# Mutating a nanobody against a ClpX-type ZB domain protein

The target is a ClpX-type ZB domain-containing protein from Planctomycetota, possibly a single domain of it. The binding site centres on a β-strand, flanked by helices and an N-terminal loop.

Target sequence: MRKPGCNEDNVQMTDVMCDFCMQEWTETRPMVEGHQGSCICGDCLAAAYRVLVMVESAVPETPSKCVLCLELRSEPSWHMPAQPGTLPSGKDAPHACRRCVRQSAAVLQKVTEFGWRKPTA

Starting nanobody (VHH): EVQLVESGGRLVRTGGSLRLSCAASGFTSSLRYAGWFRQAPGKEREVVAAITLGDGSTWHADSVKGRFTISRDNAKNTVYLQMNSLKPEDTAVYYCAARFLLPLFEDRYHYWGQGTQVTVSS

Predicted structure:
Amino acid sequence: MRKPGCNEDNVQMTDVMCDFCMQEWTETRPMVEGHQGSCICGDCLAAAYRVLVMVESAVPETPSKCVLCLELRSEPSWHMPAQPGTLPSGKDAPHACRRCVRQSAAVLQKVTEFGWRKPTA
Amino acid sequence: EVQLVESGGRLVRTGGSLRLSCAASGFTSSLRYAGWFRQAPGKEREVVAAITLGDGSTWHADSVKGRFTISRDNAKNTVYLQMNSLKPEDTAVYYCAARFLLPLFEDRYHYWGQGTQVTVSS
């Protein structure tokens, strides 16, 4: 995601945040960009990959919207653990679907200069 | 911050040639892709050509394929657009753009130059 007030024609690296952990882009926090400026950082991607790809997850009863592809997905999805506060949590938190998590991991791992790799057991 | 500066736009005759340059400065090591865009009066901005800065892979729009060539010199942090066989329809402001995020889908460019005017007279 981009910070409020970002100029679409002049996006600075410091305007870019992960949609899931809300941390800014840095040279050590690479990101993969989905639709409408959505982003997942390497750390969130690793956490999502462990849950969605390395562990068999039950099919959810209700579809959730993936923030990366903007589709309602009936496959398993990942969100940050619930946080106390004013923001919606659990089912209302931003979600990443398994398909986008797999694709993001493939894209990010190909760029060797980041040194990011898929999690292993 | 990254800055992009285009140069080389001018008036040329139909059938002429022109080379545009786009010099990048700042944190350029994070850039992954660059492209040339153009906007004619009363029209939407359109992509002309794109290049992957790492491996040099290129793409050109059908309207310019065979006439325009995008290229790069990574040592100079510069991207070029060689334009040959220019037509009046190529008259536009040409913009350089670059991207630092890895895309899953359709591409969005993050840095844009100020533009350079290319005018092709009949």
């Amino acid at each position: 995601m981009r910070k409020p007030g970002c100029n679409e024609d002049n996006v600075q690296m410091t305007d870019v945040m992960c949609d899931f952990c809300m941390q800014e882009w840095t040279e050590t926090r690479p990101m993969v960009e989905g639709h409408q400026g959505s982003c997942i950082c390497g750390d969130c991607l690793a956490a999502a990959y462990r849950v969605l790809v390395m562990v068999e997850s039950a099919v959810p009863e209700t579809p959730s919207k993936c923030v990366l592809c903007l589709e309602l997905r009936s496959e398993p999805s990942w969100h940050m653990p619930a946080q106390p506060g004013t923001l919606p949590s659990g089912k209302d938190a931003p979600h990443a679907c398994r398909r986008c998590v797999r694709q993001s991991a493939a894209v990010l791992q190909k760029v060797t200069e980041f040194g990011w790799r898929k999690p292993t057991a | 911050e990254v800055q992009l500066v285009e140069s080389g736009g001018r008036l040329v005759r139909t059938g002429g040639s022109l080379r545009l340059s786009c010099a990048a400065s700042g944190f350029t090591s994070s850039l992954r892709y660059a492209g040339w865009f153009r906007q004619a009066p009363g029209k939407e901005r359109e992509v002309v050509a794109a290049i992957t800065l790492g491996d040099g892979s290129t793409w050109h729009a059908d309207s310019v394929k065979g006439r325009f060539t995008i290229s790069r010199d990574n040592a100079k942090n510069t991207v070029y657009l060689q334009m040959n066989s220019l037509k009046p329809e190529d008259t536009a402001v040409y913009y350089c753009a670059a991207r630092f995020l890895l895309p899953l889908f359709e591409d969005r460019y993050h840095y844009w130059g100020q533009g350079t005017q290319v005018t092709v007279s009949s």

All structures and binding outcomes here are computed predictions, not laboratory measurements. Residues are numbered sequentially along each chain, without an antibody scheme.

The starting binder engages mainly through CDR3, where Leu102 and Leu104 form backbone hydrogen bonds with target Glu33. Each step mutates the current lead, the best design up to that point.

## Step 1: F105R + R108N

With F105R + R108N, the design is far less likely to bind, by the model. In the starting CDR3, Phe105 rests against target Gly34, His35 and Cys69, and Arg108 forms a salt bridge with target Glu8. The mutant has no reliable placement, so losing the ring, the charge or both may be responsible.

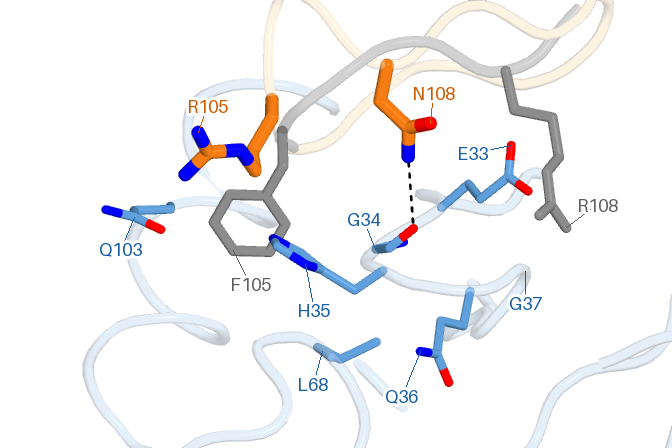
F105R + R108N near target Gly34, His35 and Leu68, with old side chains gray, new ones orange and target residues blue. The close-ups each come from a single predicted structure, whose polar contacts are dashed; the text goes by what most predictions agree on, which may be fewer bonds.

## Step 2: L101R + R108E

L101R + R108E is far inferior by the score. Binder Leu101 originally lies against target Val16 and Glu33. Arginine puts a charge there, while binder Glu108 could repel target Glu8, its predecessor's partner. Both explanations are tentative because the predicted complex is uncertain.

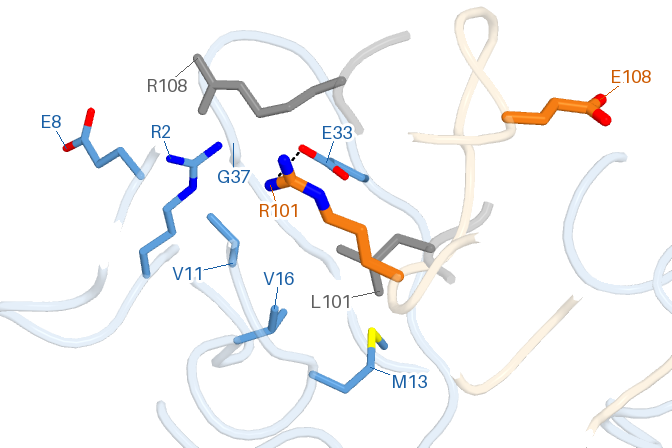
L101R + R108E with target Arg2, Glu8, Val16 and Glu33.

## Step 3: L102I + D107E

By the model, L102I + D107E is more likely to bind, and it becomes the current lead. Binder Ile102 keeps the hydrophobic patch of target Val32, Val107, Leu108, Val111 and Phe114, and its backbone now bonds to target Met31 as well as Glu33. Binder Asp107 has no stable partner, whereas the longer glutamate hydrogen-bonds to target His35. Either gain could explain the result.

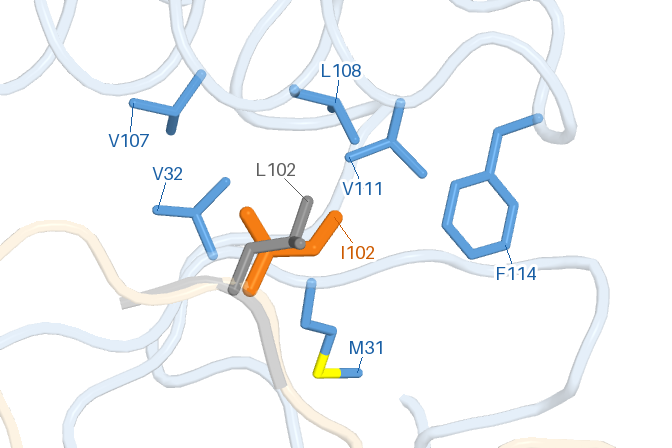
L102I among target Met31, Val32, Val107, Leu108, Val111 and Phe114.

## Step 4: F100I + F105Y

F100I + F105Y is inferior to the current lead by the score. Binder Phe100 spans target Gln12, Met13, Val16 and Trp25, but the smaller isoleucine reaches only Met13. Binder Tyr105 trades target Gly34 for Cys100 and hydrogen-bonds to Gln103, while binder Leu104 loses target Leu68 and Ser104. The lost packing may outweigh the new bond.

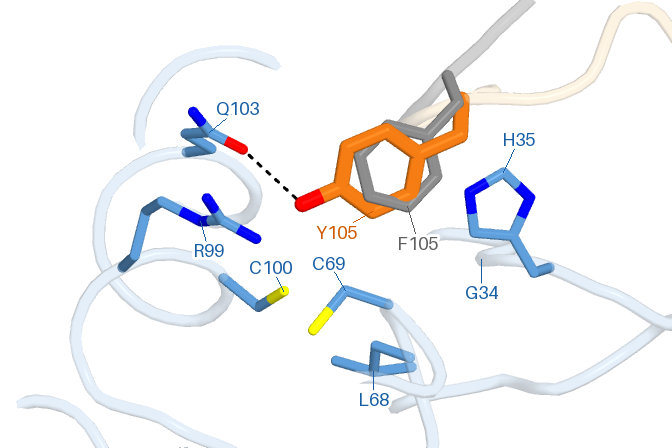
F105Y beside target Gly34, His35, Cys69, Cys100 and Gln103.

## Step 5: F27R + F100L

The F27R + F100L mutant is far less likely to bind, by the model. Phe27 in CDR1 touches target Met13, whereas arginine finds no lasting contact. Binder Leu100 retains only Met13 of the surface that phenylalanine covers, and binder Leu101 leaves target Trp25. Removing both rings probably leaves this nonpolar patch poorly covered.

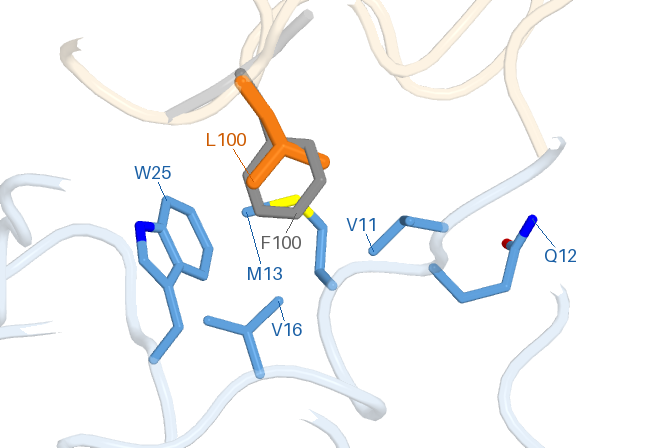
F100L with target Gln12, Met13, Val16 and Trp25.

## Step 6: S30N + H110S

By the score, S30N + H110S is far inferior. Asn30 in CDR1 meets target Met13 and Trp25 just as serine does. In CDR3, His110 pairs with the backbone of target Val11 and hydrogen-bonds to target Glu33, but the short Ser110 only grazes Val11. The salt bridge from binder Arg99 to target Glu33 also disappears. Position 110 is the likelier cause, although it is not tested alone.

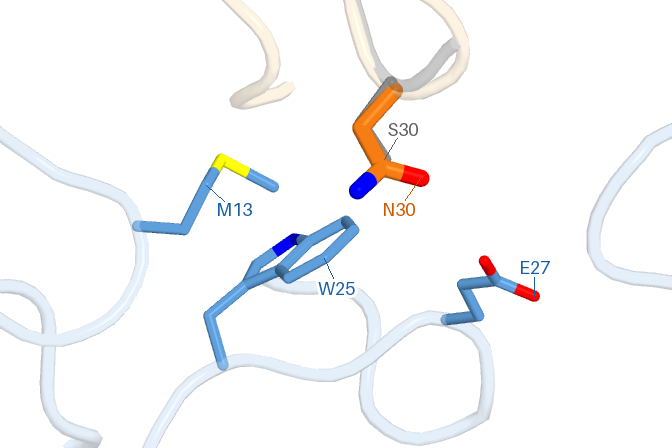
S30N next to target Met13, Trp25 and Glu27.

## Step 7: P103V + L104I + Y111W

P103V + L104I + Y111W leaves the design far less likely to bind, by the model. Binder Val103 stays as peripheral as proline. Binder Leu104 fits among target Val32, Leu68, Cys100, Gln103 and Ser104, and the β-branched isoleucine loses Cys100 and Ser104. Binder Trp111 keeps tyrosine's hydrogen bond to the backbone of target Val11 but drops the one to Met13. The cost may be spread along CDR3.

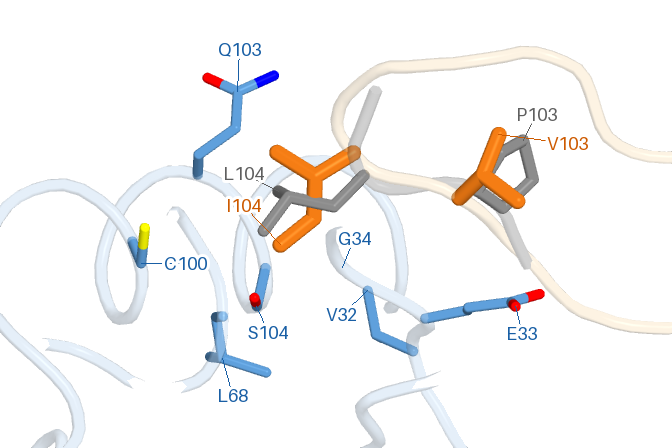
P103V + L104I with target Val32, Glu33, Leu68, Cys100 and Gln103.

## Step 8: F100Y + L104W

F100Y + L104W is far inferior by the score, and the model cannot place it with confidence. Tryptophan may be too bulky for the space that binder Leu104 fills between the target's strand and helix. The hydroxyl added at binder position 100, near target Val16 and Trp25, could also interfere.

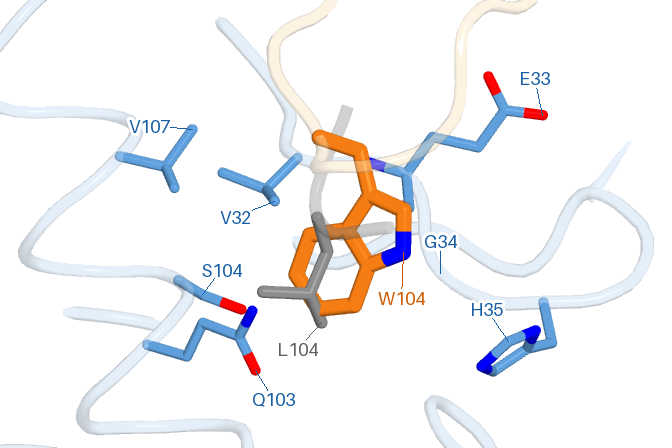
L104W near target Val32, Gly34, Gln103 and Ser104.

## Step 9: I102L + P103G

With I102L + P103G, the nanobody is less likely to bind, by the model. Binder Leu102 loses isoleucine's backbone bond to target Met31 and its contact with Val32. Binder Gly103, like proline, only brushes the target, but may make the loop more flexible. Binder Arg32 and His110 also lose their polar links to target Glu113 and Glu33, respectively.

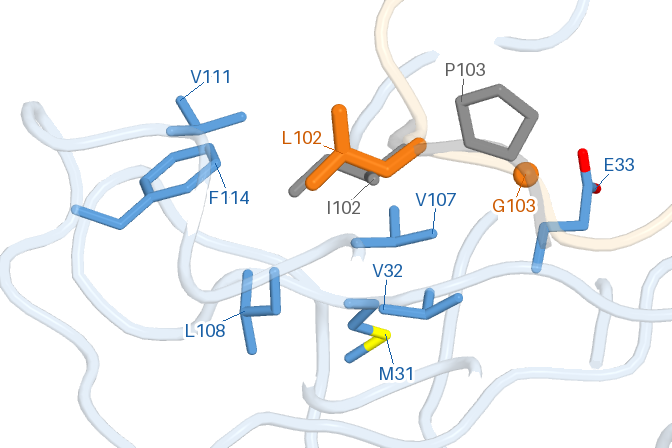
I102L + P103G with target Met31, Val32, Glu33 and Val107.

## Step 10: F100I + Y111L

F100I + Y111L is superior by the score and is carried forward. Binder Ile100 gives up target Val16 and Trp25, keeps Gln12 and Met13, and adds Val11. Binder Leu111 cannot make tyrosine's side-chain hydrogen bonds and settles against target Asn10. On either side, binder His110 and Trp112 gain backbone bonds to target Asn10 and Asp9.

The smaller residue at 111 may let the two backbones pair more extensively. F100I also appears in the unsuccessful step 4, so it is not sufficient to ensure a gain.

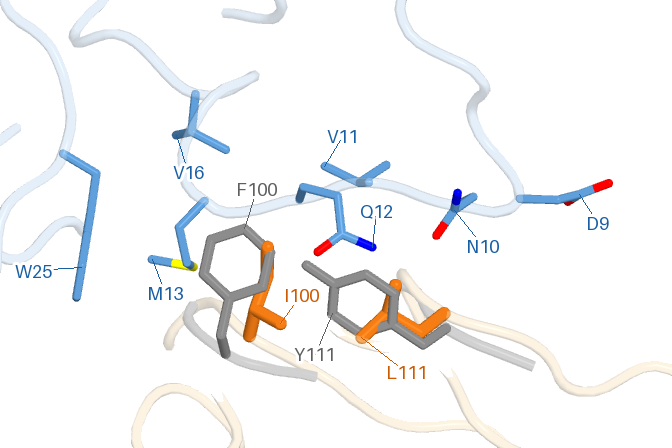
F100I + Y111L alongside target Asp9, Asn10, Val11, Met13 and Trp25.

## Step 11: Y33E + P103T + F105Y

Y33E + P103T + F105Y is more likely to bind, by the model, and takes over as the current lead. Binder Thr103 sits against target Glu33, which proline only skims. Binder Tyr105 keeps target Gly34 and His35, though not Cys69 in this prediction. Position 33 of the binder, in CDR1, has no stable contact before or after. Target Trp25 regains contact with binder Ser30, Ile100 and Leu101, which may contribute, but no single mutation can be credited.

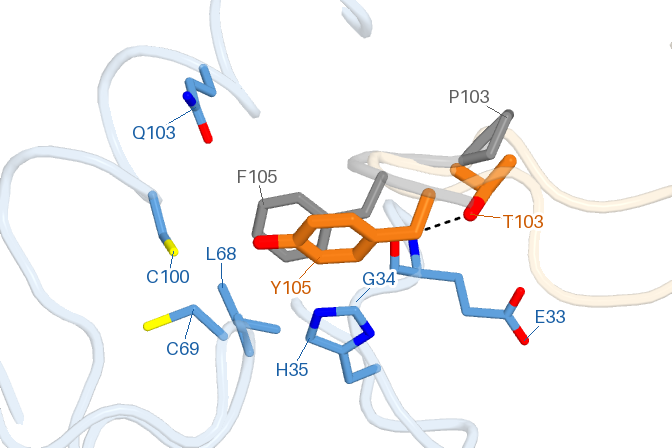
P103T + F105Y with target Glu33, Gly34, His35 and Cys69.

## Step 12: Y109F + L111F

By the score, Y109F + L111F is far inferior. Binder position 109 hardly reaches target Glu8 with either ring, and binder Phe111 keeps target Asn10 while adding Val11. These contacts do not explain so large a decline.

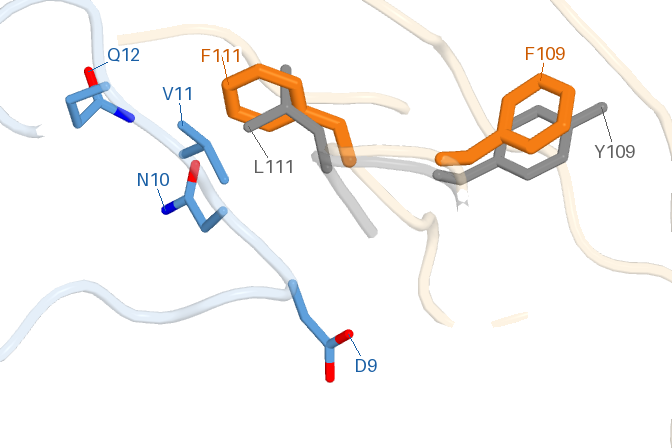
Y109F + L111F near target Asp9, Asn10, Val11 and Gln12.

## Step 13: S29P + T52N

S29P + T52N is superior by the score, and both mutations are retained. In CDR1, Ser29 only grazes target Glu113, whereas Pro29 lies against target Met13 and Trp25. Binder Thr28 gains target Glu27, while binder Phe27 and Ser30 shed contacts in this area. Proline may stiffen the loop in a new arrangement while supplying a nonpolar surface. Position 52 in CDR2 has no persistent contact in either form, although an indirect effect remains possible.

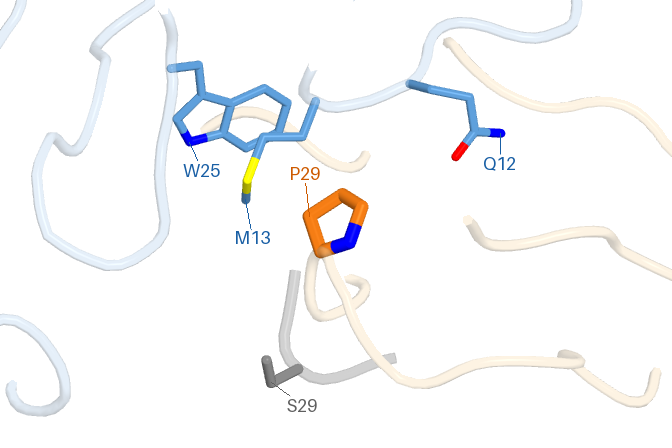
S29P with target Gln12, Met13 and Trp25, the old binder superimposed on the new pose.

## Step 14: I102L + L111Y

The double reversion I102L + L111Y is less likely to bind, by the model. Binder Leu102 keeps isoleucine's contacts and adds target Leu108, and binder Tyr111 adds a hydrogen bond to target Asn10. Framework Glu1 loses target Gln12, but the contacts otherwise offer little explanation.

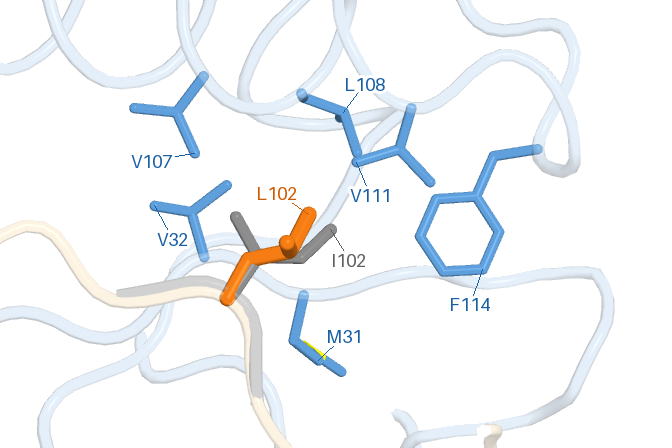
I102L among target Val107, Leu108, Val111 and Phe114.

## Step 15: Y105F + L111Y

Y105F + L111Y is inferior by the score. Either ring at binder position 105 contacts target Gly34, His35 and Cys69, and binder Tyr111 again hydrogen-bonds to target Asn10. No lost contact accounts for the result. L111Y is shared with step 14, which suggests, without proving, that leucine suits this position better.

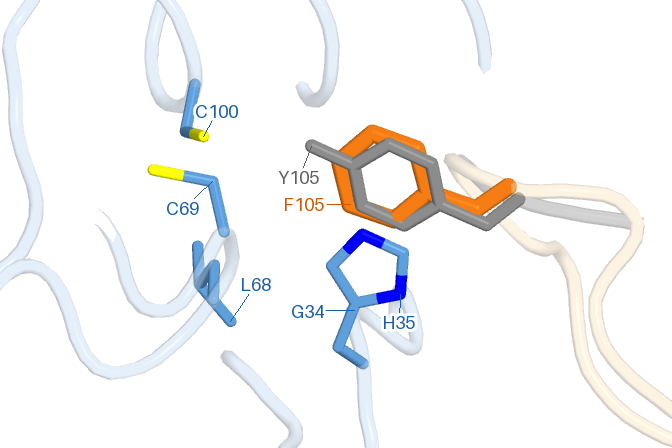
Y105F beside target Gly34, His35, Leu68 and Cys69.

## Step 16: L104V + R108G + Y109D

By the model, L104V + R108G + Y109D is far less likely to bind. Binder Val104 keeps its backbone bond to target Glu33 but exchanges target Val32 for Ser104. Binder Gly108 forfeits the salt bridge to target Glu8. Binder Asp109 gains one with target Arg2, yet sits close to the like-charged target Glu33. The new ion pair apparently fails to offset the other changes, which include binder Pro29 leaving target Trp25.

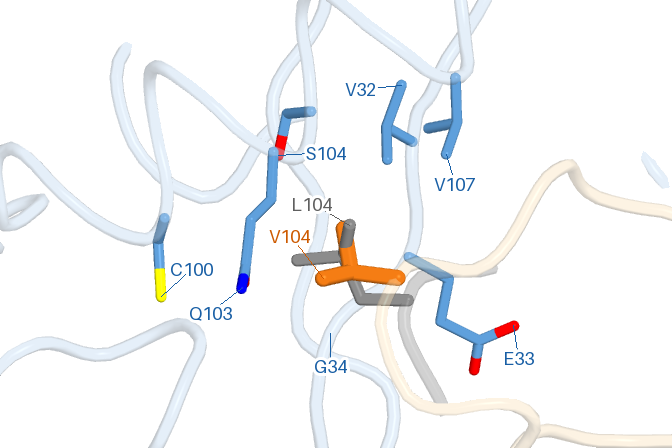
L104V with target Val32, Glu33, Gln103 and Ser104.

## Step 17: I100F + E107G

I100F + E107G is far inferior by the score. Binder Phe100 adds target Gln12, Met13 and Val16 to isoleucine's Val11 and Trp25. Binder Gly107, however, loses glutamate's hydrogen bonds to target His35 and the Gln36 backbone. This loss, perhaps with added loop flexibility, is a plausible cause, though the mutations are not separated.

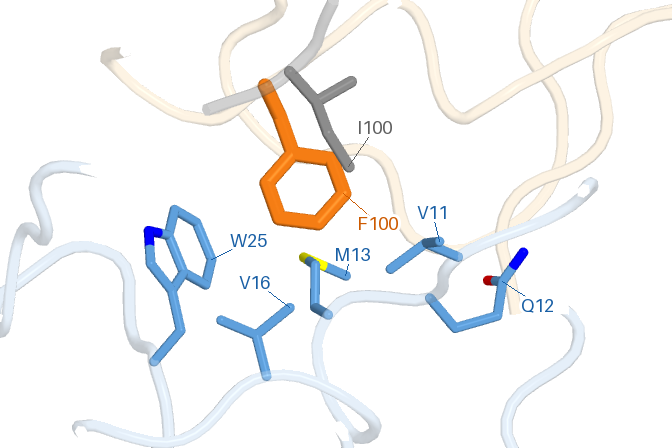
I100F among target Val11, Gln12, Met13, Val16 and Trp25.

## The resulting design

The best design is that of step 13, carrying S29P + Y33E + T52N + F100I + L102I + P103T + F105Y + D107E + Y111L. It is far more likely to bind than the starting nanobody, by the model, and its interface is predicted with confidence.

Final sequence: EVQLVESGGRLVRTGGSLRLSCAASGFTPSLREAGWFRQAPGKEREVVAAINLGDGSTWHADSVKGRFTISRDNAKNTVYLQMNSLKPEDTAVYYCAARILITLYEERYHLWGQGTQVTVSS

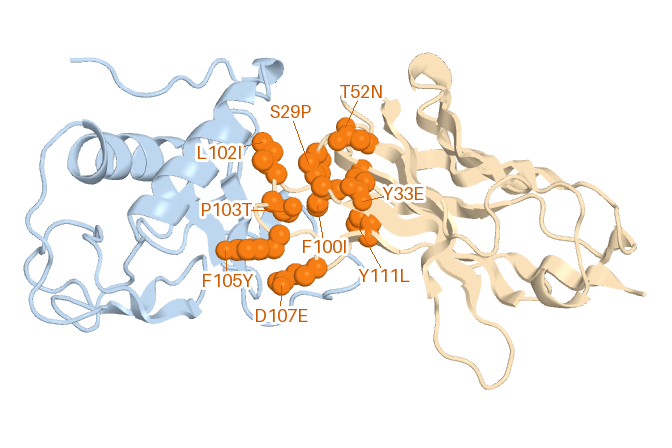
The whole final complex, with the target pale blue, the binder pale orange and side chains that differ from the start as orange spheres.

## What this target wants from a binder

The predictions favor a CDR3 that pairs backbone to backbone with the target: binder positions 102 and 104 with target Glu33, and positions 110 and 112 with target Asp9 to Val11. Medium-sized aliphatic side chains supply much of the packing, with binder Ile102 on target Val107, Val111 and Phe114, Leu104 between target Val32 and Gln103, and Leu111 on target Asn10. Binder Pro29, Ile100 and Leu101 cover target Trp25, and an aromatic ring at 105 covers target Gly34 and His35.

The favored polar pairs are binder Glu107 with target His35, Arg108 with target Glu8, and His110 with target Glu33. Because the mutations come in groups, individual preferences remain inferences. On that basis, the predictions argue against arginine at binder position 101 or 105, reshaping Leu104, returning an aromatic ring to 111, placing glycine in CDR3, and stripping the polar side chains from 107, 108 or 110.